Q: The target is the bacterial RNA-binding protein KhpA: MSELKDLINYVSKALVDMPDHVEVNEIVGEQTTVIELKVDKSDLGKVIGKQGRTARALRTILNAASTKLKKRSVLEIIE

The starting nanobody, numbered sequentially along its chain, is: EVQLVESGGGLVQPGGSLRLSCAASGFHFEYTHMSWVRQAPGKGLEWVAVIIAEEDRTDYVDSVKGRFTISRDNAKKSLYLQMNSLRAEDTAVYYCARGYLTPHNIPPSRNDVRGQGTLVTVSS

A: All structures and binding outcomes here are computed predictions, with no measurements behind them.

Q: Should the nanobody mutation arginine 57 to glutamine go into the affinity-maturation round?

A: Optional; predicted binding seems unaffected, so the starting design remains the parent. In CDR2, Arg57 sits near another positive charge, the target's Arg72. Glutamine hydrogen-bonds to that arginine and rests against it, but the nanobody's Glu54 loses its salt bridge to target Arg59, perhaps cancelling the benefit.

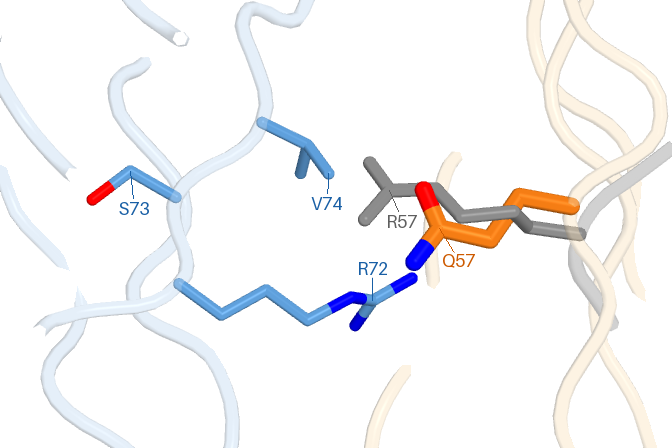
Arginine 57 (gray) to glutamine (orange), with target Arg72, Ser73 and Val74 in blue. Here and below, any dashes link polar atoms that lie close in one sampled model; some don't hold up in repeat predictions, and the text doesn't count them.

Q: How would you classify arginine 57 to lysine: enhancing, neutral or detrimental?

A: Neutral in the prediction, and the parent stays. Lysine makes no lasting contact, even with target Arg72. Elsewhere, the nanobody's His104 gains a hydrogen bond to target Glu30, while its Arg110 approaches the like charge of target Lys38.

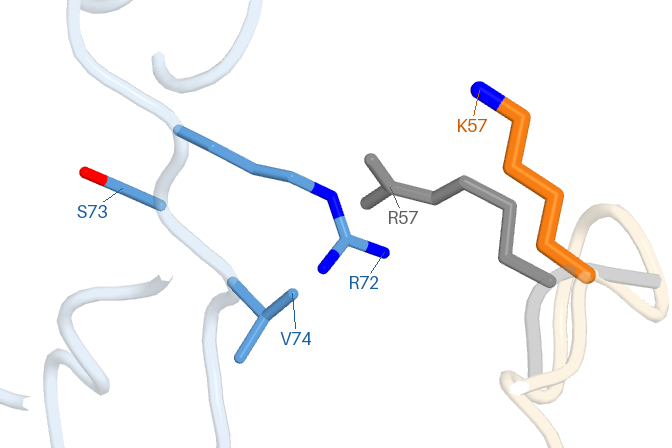
Arginine 57 to lysine, with target Arg72, Ser73 and Val74.

Q: True or false: glycine 99 to methionine would boost predicted affinity.

A: False; computed affinity goes down. Both residues at this CDR3 position only graze target Glu76, and the nanobody's Asn105 even gains a hydrogen bond to target Glu30. The contacts don't explain the decline.

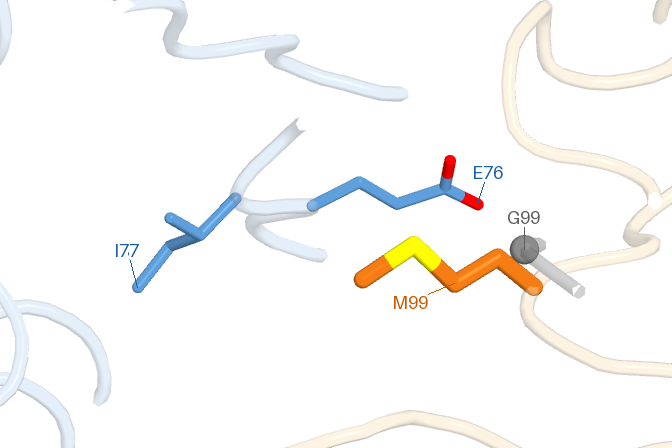
Glycine 99 to methionine, with target Glu76 and Ile77.

Q: Should tyrosine 100 to leucine go forward?

A: No; it seems to undermine predicted binding severely. Tyr100 in CDR3 lies against target Thr32, Val34 and Val74, and its backbone hydrogen-bonds to Glu76. The mutant cannot be placed reliably on the target, possibly because leucine is a poor substitute for the broad ring.

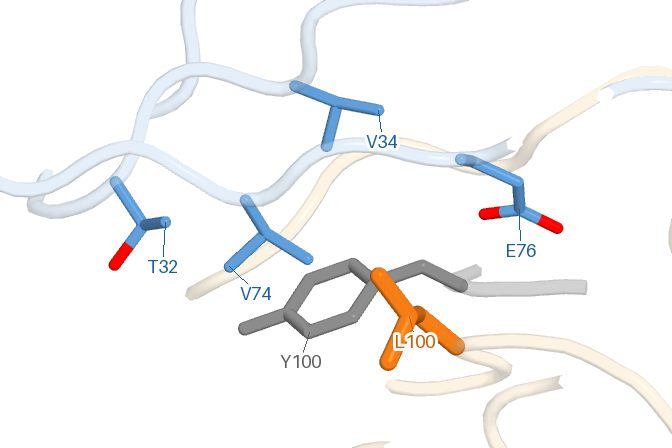
Tyrosine 100 to leucine, with target Thr32, Val34, Val74 and Glu76.

Q: Is histidine 33 to serine enhancing, neutral or detrimental?

A: Detrimental, as modelled. His33 in CDR1 hydrogen-bonds to the backbone of target Leu75 and leans on Glu76, whereas the shorter serine bonds only to Glu76. The nanobody's Tyr100 trades its backbone bond to that glutamate for packing, its Glu54 switches from target Arg59 to Arg56, and its Arg110 loses a salt bridge to target Glu23. Histidine may help align the wider interface.

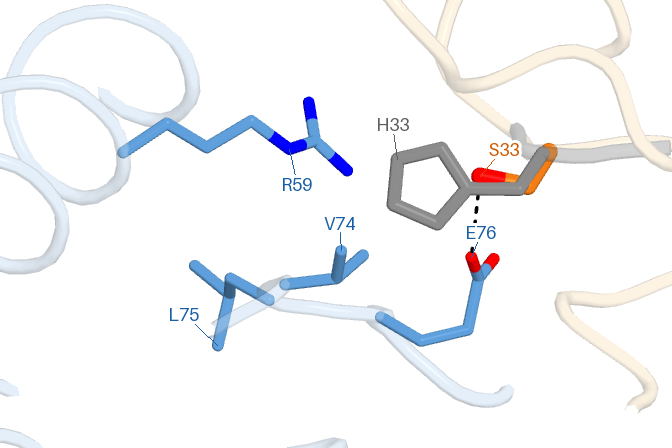
Histidine 33 to serine, with target Arg59, Val74, Leu75 and Glu76.

Q: True or false: arginine 98 to aspartate would strengthen modelled binding.

A: False; predicted affinity falls sharply, and no dependable binding arrangement emerges. Arg98 in CDR3 only brushes target Glu79, but a negative charge near that acidic chain end may be repelled, or may disturb the loop.

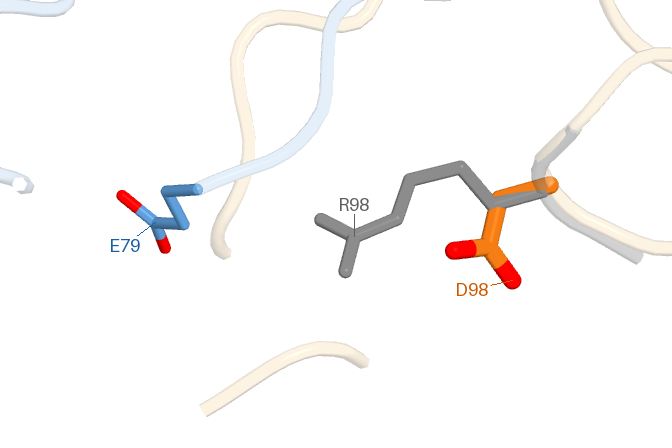
Arginine 98 to aspartate, with target Glu79.

Q: Does arginine 110 to glutamate belong in the maturation round?

A: No; it is predicted to weaken binding greatly. Arg110 in CDR3 forms a salt bridge with target Glu23, while glutamate, presumably repelled, finds no stable partner. The nanobody's His28 also loses its packing and a hydrogen bond with target Glu79, and its Asn111 leaves target Ile78.

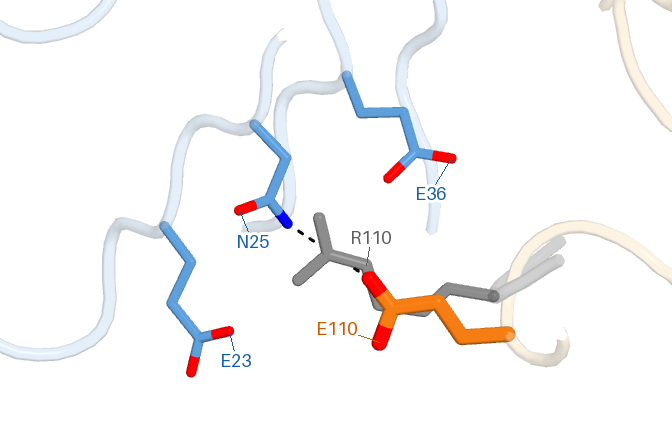
Arginine 110 to glutamate, with target Glu23, Asn25 and Glu36.

Q: Classify proline 108 to arginine: enhancing, neutral or detrimental?

A: Enhancing, by prediction, and this mutant becomes the parent. Pro108 in CDR3 has no consistent contact, whereas arginine lies against Ile27 on a target strand. The nanobody's Asn111 gains packing with target Glu76 and a hydrogen bond to the Glu79 backbone, and its His33 shifts from target Glu76 to Arg59. Longer reach or a freer backbone may outweigh two losses: Glu54's bridge to target Arg59 and Tyr100's contact with target Val34.

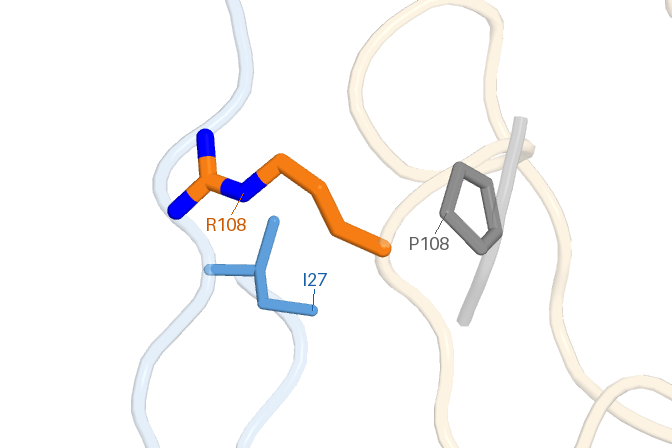
Proline 108 to arginine, with target Ile27 and the old binder overlaid on the new pose.

Q: True or false: histidine 104 to glutamate would raise predicted affinity.

A: True, computed affinity goes up, and the parent now carries Glu104 with Arg108. Histidine at this CDR3 position rests against Gly29 and Glu30 in a target loop. Glutamate keeps the Gly29 contact and hydrogen-bonds to the Glu30 backbone, while the nanobody's Arg110 settles against target Ile78. These gains apparently outweigh bringing two acids together.

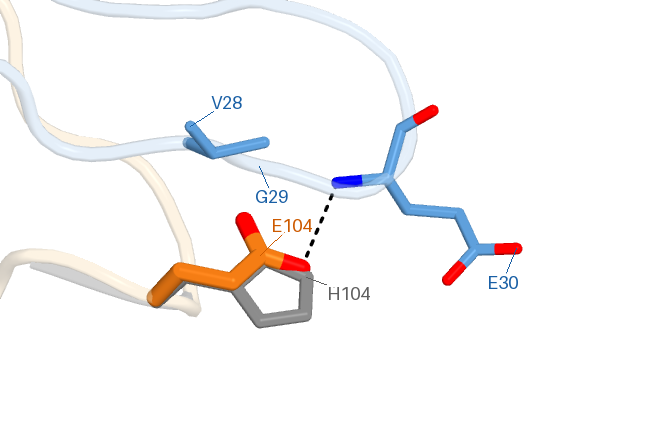
Histidine 104 to glutamate, with target Val28, Gly29 and Glu30.

Q: Should arginine 57 to lysine be added to this parent?

A: Optional; modelled binding seems unchanged, so arginine stays. Lysine avoids the close approach to target Arg72 without finding another partner. A new salt bridge from the nanobody's Glu54 to target Arg56 brings no evident advantage.

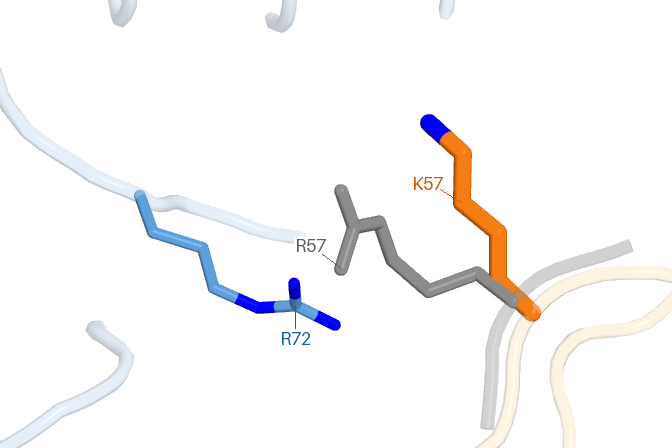
Arginine 57 to lysine, with target Arg72.

Q: Is asparagine 105 to aspartate enhancing, neutral or detrimental?

A: Strongly detrimental in the prediction. Asn105 in CDR3 sits against target Ile27, which aspartate hardly reaches. The nanobody also loses His33's packing with target Arg59, Asp59's salt bridge to target Arg72 and Arg110's backbone bond to target Glu36. Another negative charge may be unwelcome along these acidic strands.

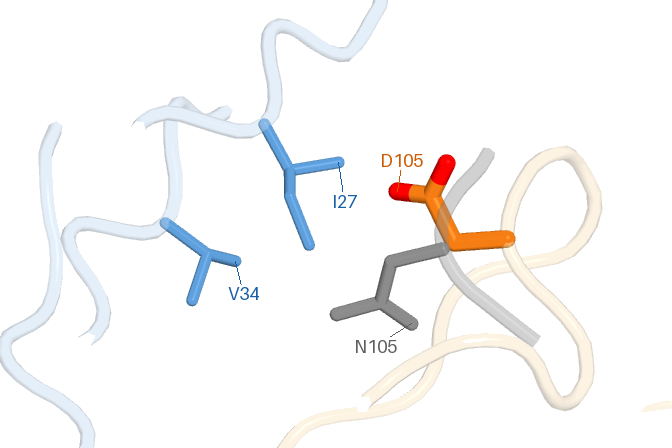
Asparagine 105 to aspartate, with target Ile27 and Val34.

Q: True or false: glycine 99 to alanine would boost computed affinity.

A: False; predicted affinity drops steeply. Gly99 only skims target Glu76, yet one added methyl group leaves the nanobody's placement uncertain. Since methionine also does harm, the loop may need glycine's small size or backbone freedom.

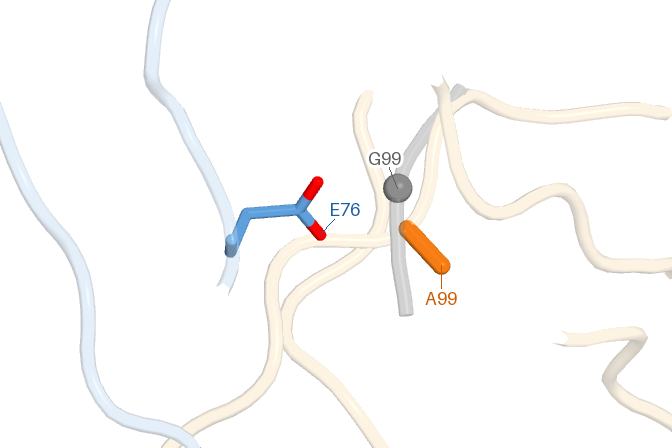
Glycine 99 to alanine, with target Glu76 and the mutant overlaid on the parent's pose.

Q: Should arginine 98 to asparagine go into the maturation round?

A: No; it seems to undermine computed binding. The faint contact with target Glu79 disappears, as do the nanobody's Arg110 backbone bond to target Glu36 and its Asn111 contacts with target Glu76. A neutral replacement hurts too, suggesting that arginine itself supports CDR3.

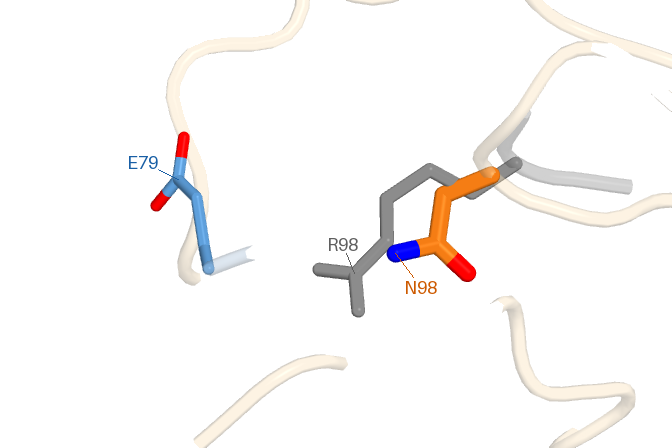
Arginine 98 to asparagine, with target Glu79.

Q: On the present parent, is tyrosine 100 to leucine enhancing, neutral or detrimental?

A: Detrimental, by a wide predicted margin. Leucine retains the contact with target Val74 and the backbone bond to Glu76, but misses Thr32. The nanobody's His33 moves from target Arg59 to Val74, and its Asp59 loses the bridge to target Arg72. A new hydrogen bond from its Glu55 to target Asn63 apparently cannot compensate.

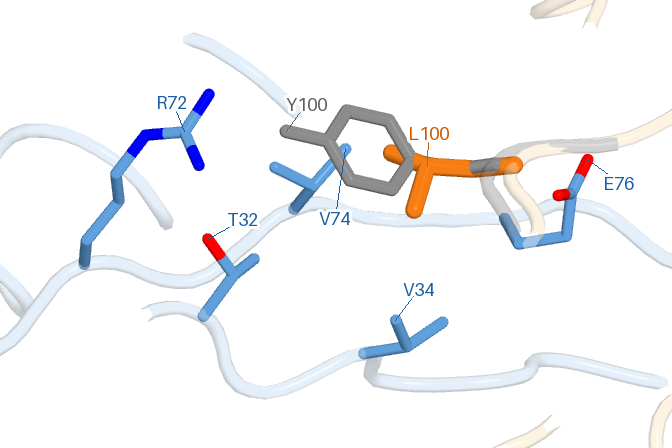
Tyrosine 100 to leucine, with target Thr32, Val34, Arg72, Val74 and Glu76.

Q: True or false: histidine 33 to tyrosine would improve predicted affinity.

A: False; modelled affinity goes far down. Tyrosine keeps histidine's contacts with target Arg59 and the Leu75 backbone, adding a hydrogen bond to Arg59 and packing against Val74 and Leu75. Only the nanobody's Arg110 contact with target Ile78 is lost, so the contacts explain little; the larger ring may strain the fit.

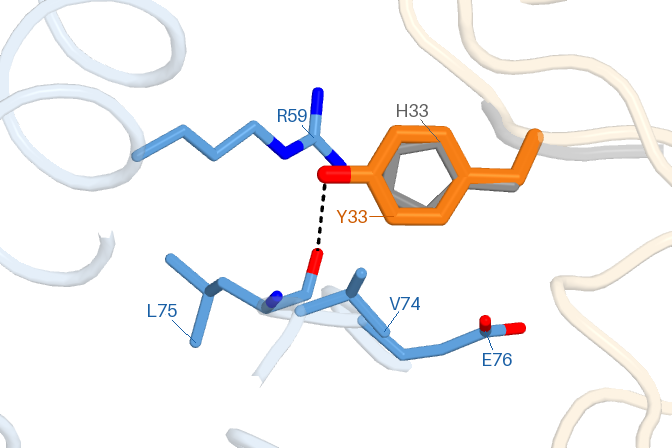
Histidine 33 to tyrosine, with target Arg59, Val74, Leu75 and Glu76.

Q: Should tyrosine 100 to valine be carried forward?

A: No; binding is expected to suffer badly. Valine preserves the contact with target Val74 and the backbone bond to Glu76, but seems too short to reach Thr32. The decline comes despite new links from the nanobody's Glu54 and Glu55 to target Arg56 and Asn63, respectively.

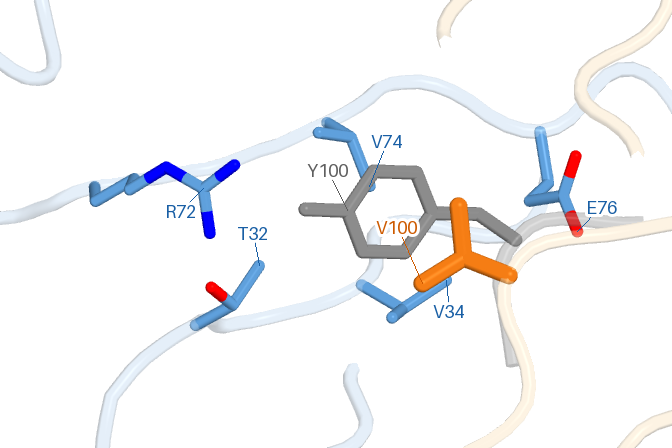
Tyrosine 100 to valine, with target Thr32, Val34, Arg72, Val74 and Glu76.

Q: Classify aspartate 112 to phenylalanine: enhancing, neutral or detrimental?

A: Enhancing, as computed, so Phe112 joins Glu104 and Arg108 in the parent. Neither residue at this CDR3 position holds a contact with the target, so contacts don't account for the gain. An effect on loop shape or overall charge is possible.

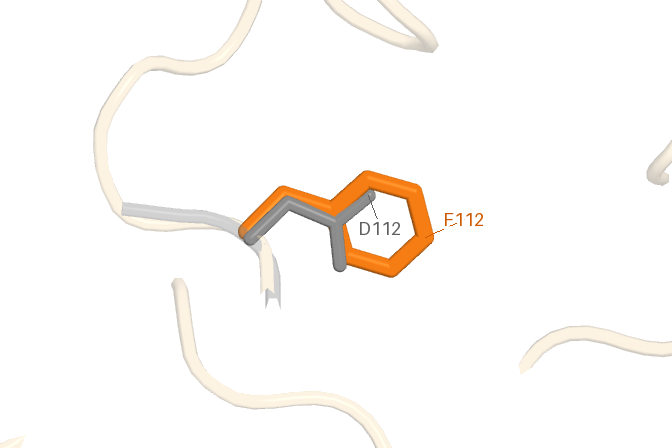
Aspartate 112 to phenylalanine, with no target residue near enough to draw.

Q: True or false: asparagine 111 to glutamate would increase modelled affinity.

A: False; predicted affinity falls heavily. Asn111 in CDR3 nestles against target Glu76 and Ile78, hydrogen-bonding to Glu76 and the Glu79 backbone. Glutamate keeps none of this, plausibly because its side chain donates no hydrogen bonds and is repelled by those acids. The nanobody's Arg110 also loses its backbone bond to target Glu36 and its packing with Lys38 and Ile78.

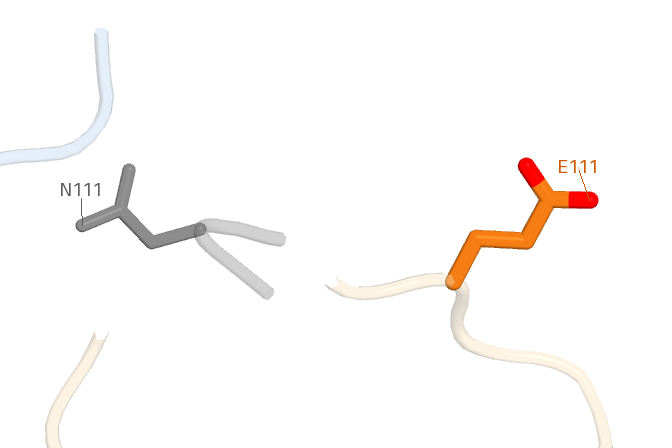
Asparagine 111 to glutamate, with the old binder overlaid on the new pose and no target residue near enough to draw.

Q: Should tyrosine 100 to asparagine go into the maturation round?

A: No; predicted binding is much weaker. Like leucine and valine on the preceding parent, asparagine holds target Val74 and Glu76 but loses Thr32, which suggests that the ring's reach matters. The nanobody's Glu54 gains a bridge to target Arg56, while its Arg110 stops resting against target Lys38.

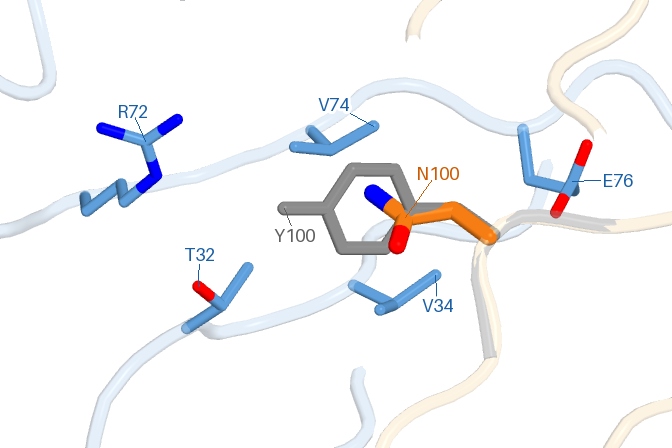
Tyrosine 100 to asparagine, with target Thr32, Val34, Arg72, Val74 and Glu76.

Q: Which design ranks highest overall?

A: The one combining histidine 104 to glutamate, proline 108 to arginine and aspartate 112 to phenylalanine. It has a confidently modelled interface and is predicted to bind far better than the start: EVQLVESGGGLVQPGGSLRLSCAASGFHFEYTHMSWVRQAPGKGLEWVAVIIAEEDRTDYVDSVKGRFTISRDNAKKSLYLQMNSLRAEDTAVYYCARGYLTPENIPRSRNFVRGQGTLVTVSS

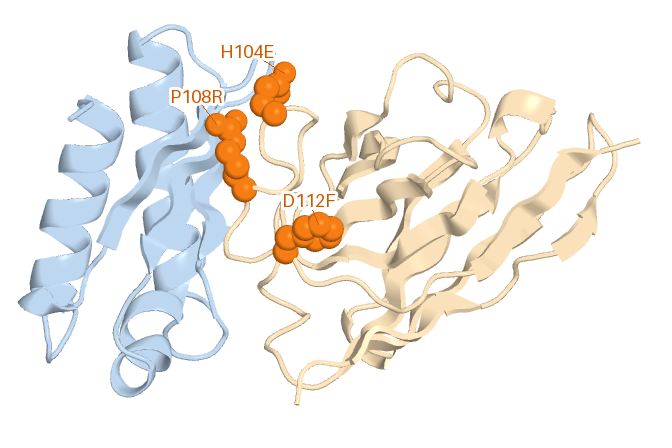
The final complex, with the target pale blue, the nanobody pale orange and side chains that differ from the start as orange spheres.

Q: What does this target want from a binder?

A: The predictions favor a CDR3 fitted to the target's strands and acidic end: Tyr100's ring across target Thr32 and Val74, a positive Arg110 at target Glu23, and a neutral hydrogen-bond donor, Asn111, at target Glu76 and Glu79. They prefer Asn105 and Arg108 against target Ile27, Glu104 beside target Gly29, and Arg98, Gly99 and Phe112 despite little direct contact.

In CDR1, His33 suits the target's Leu75 backbone better than serine or tyrosine does. The nanobody's His28 and Tyr31 cover target Ile48, and its Glu54 and Asp59 pair with target Arg59 and Arg72, though none of these four is varied. Position 57 tolerates glutamine or lysine.

The predictions disfavor smaller, nonaromatic residues at nanobody position 100, added bulk at 99, and acids at 98, 105, 110 or 111. Negative charge needs judging site by site, since it is favored at 104.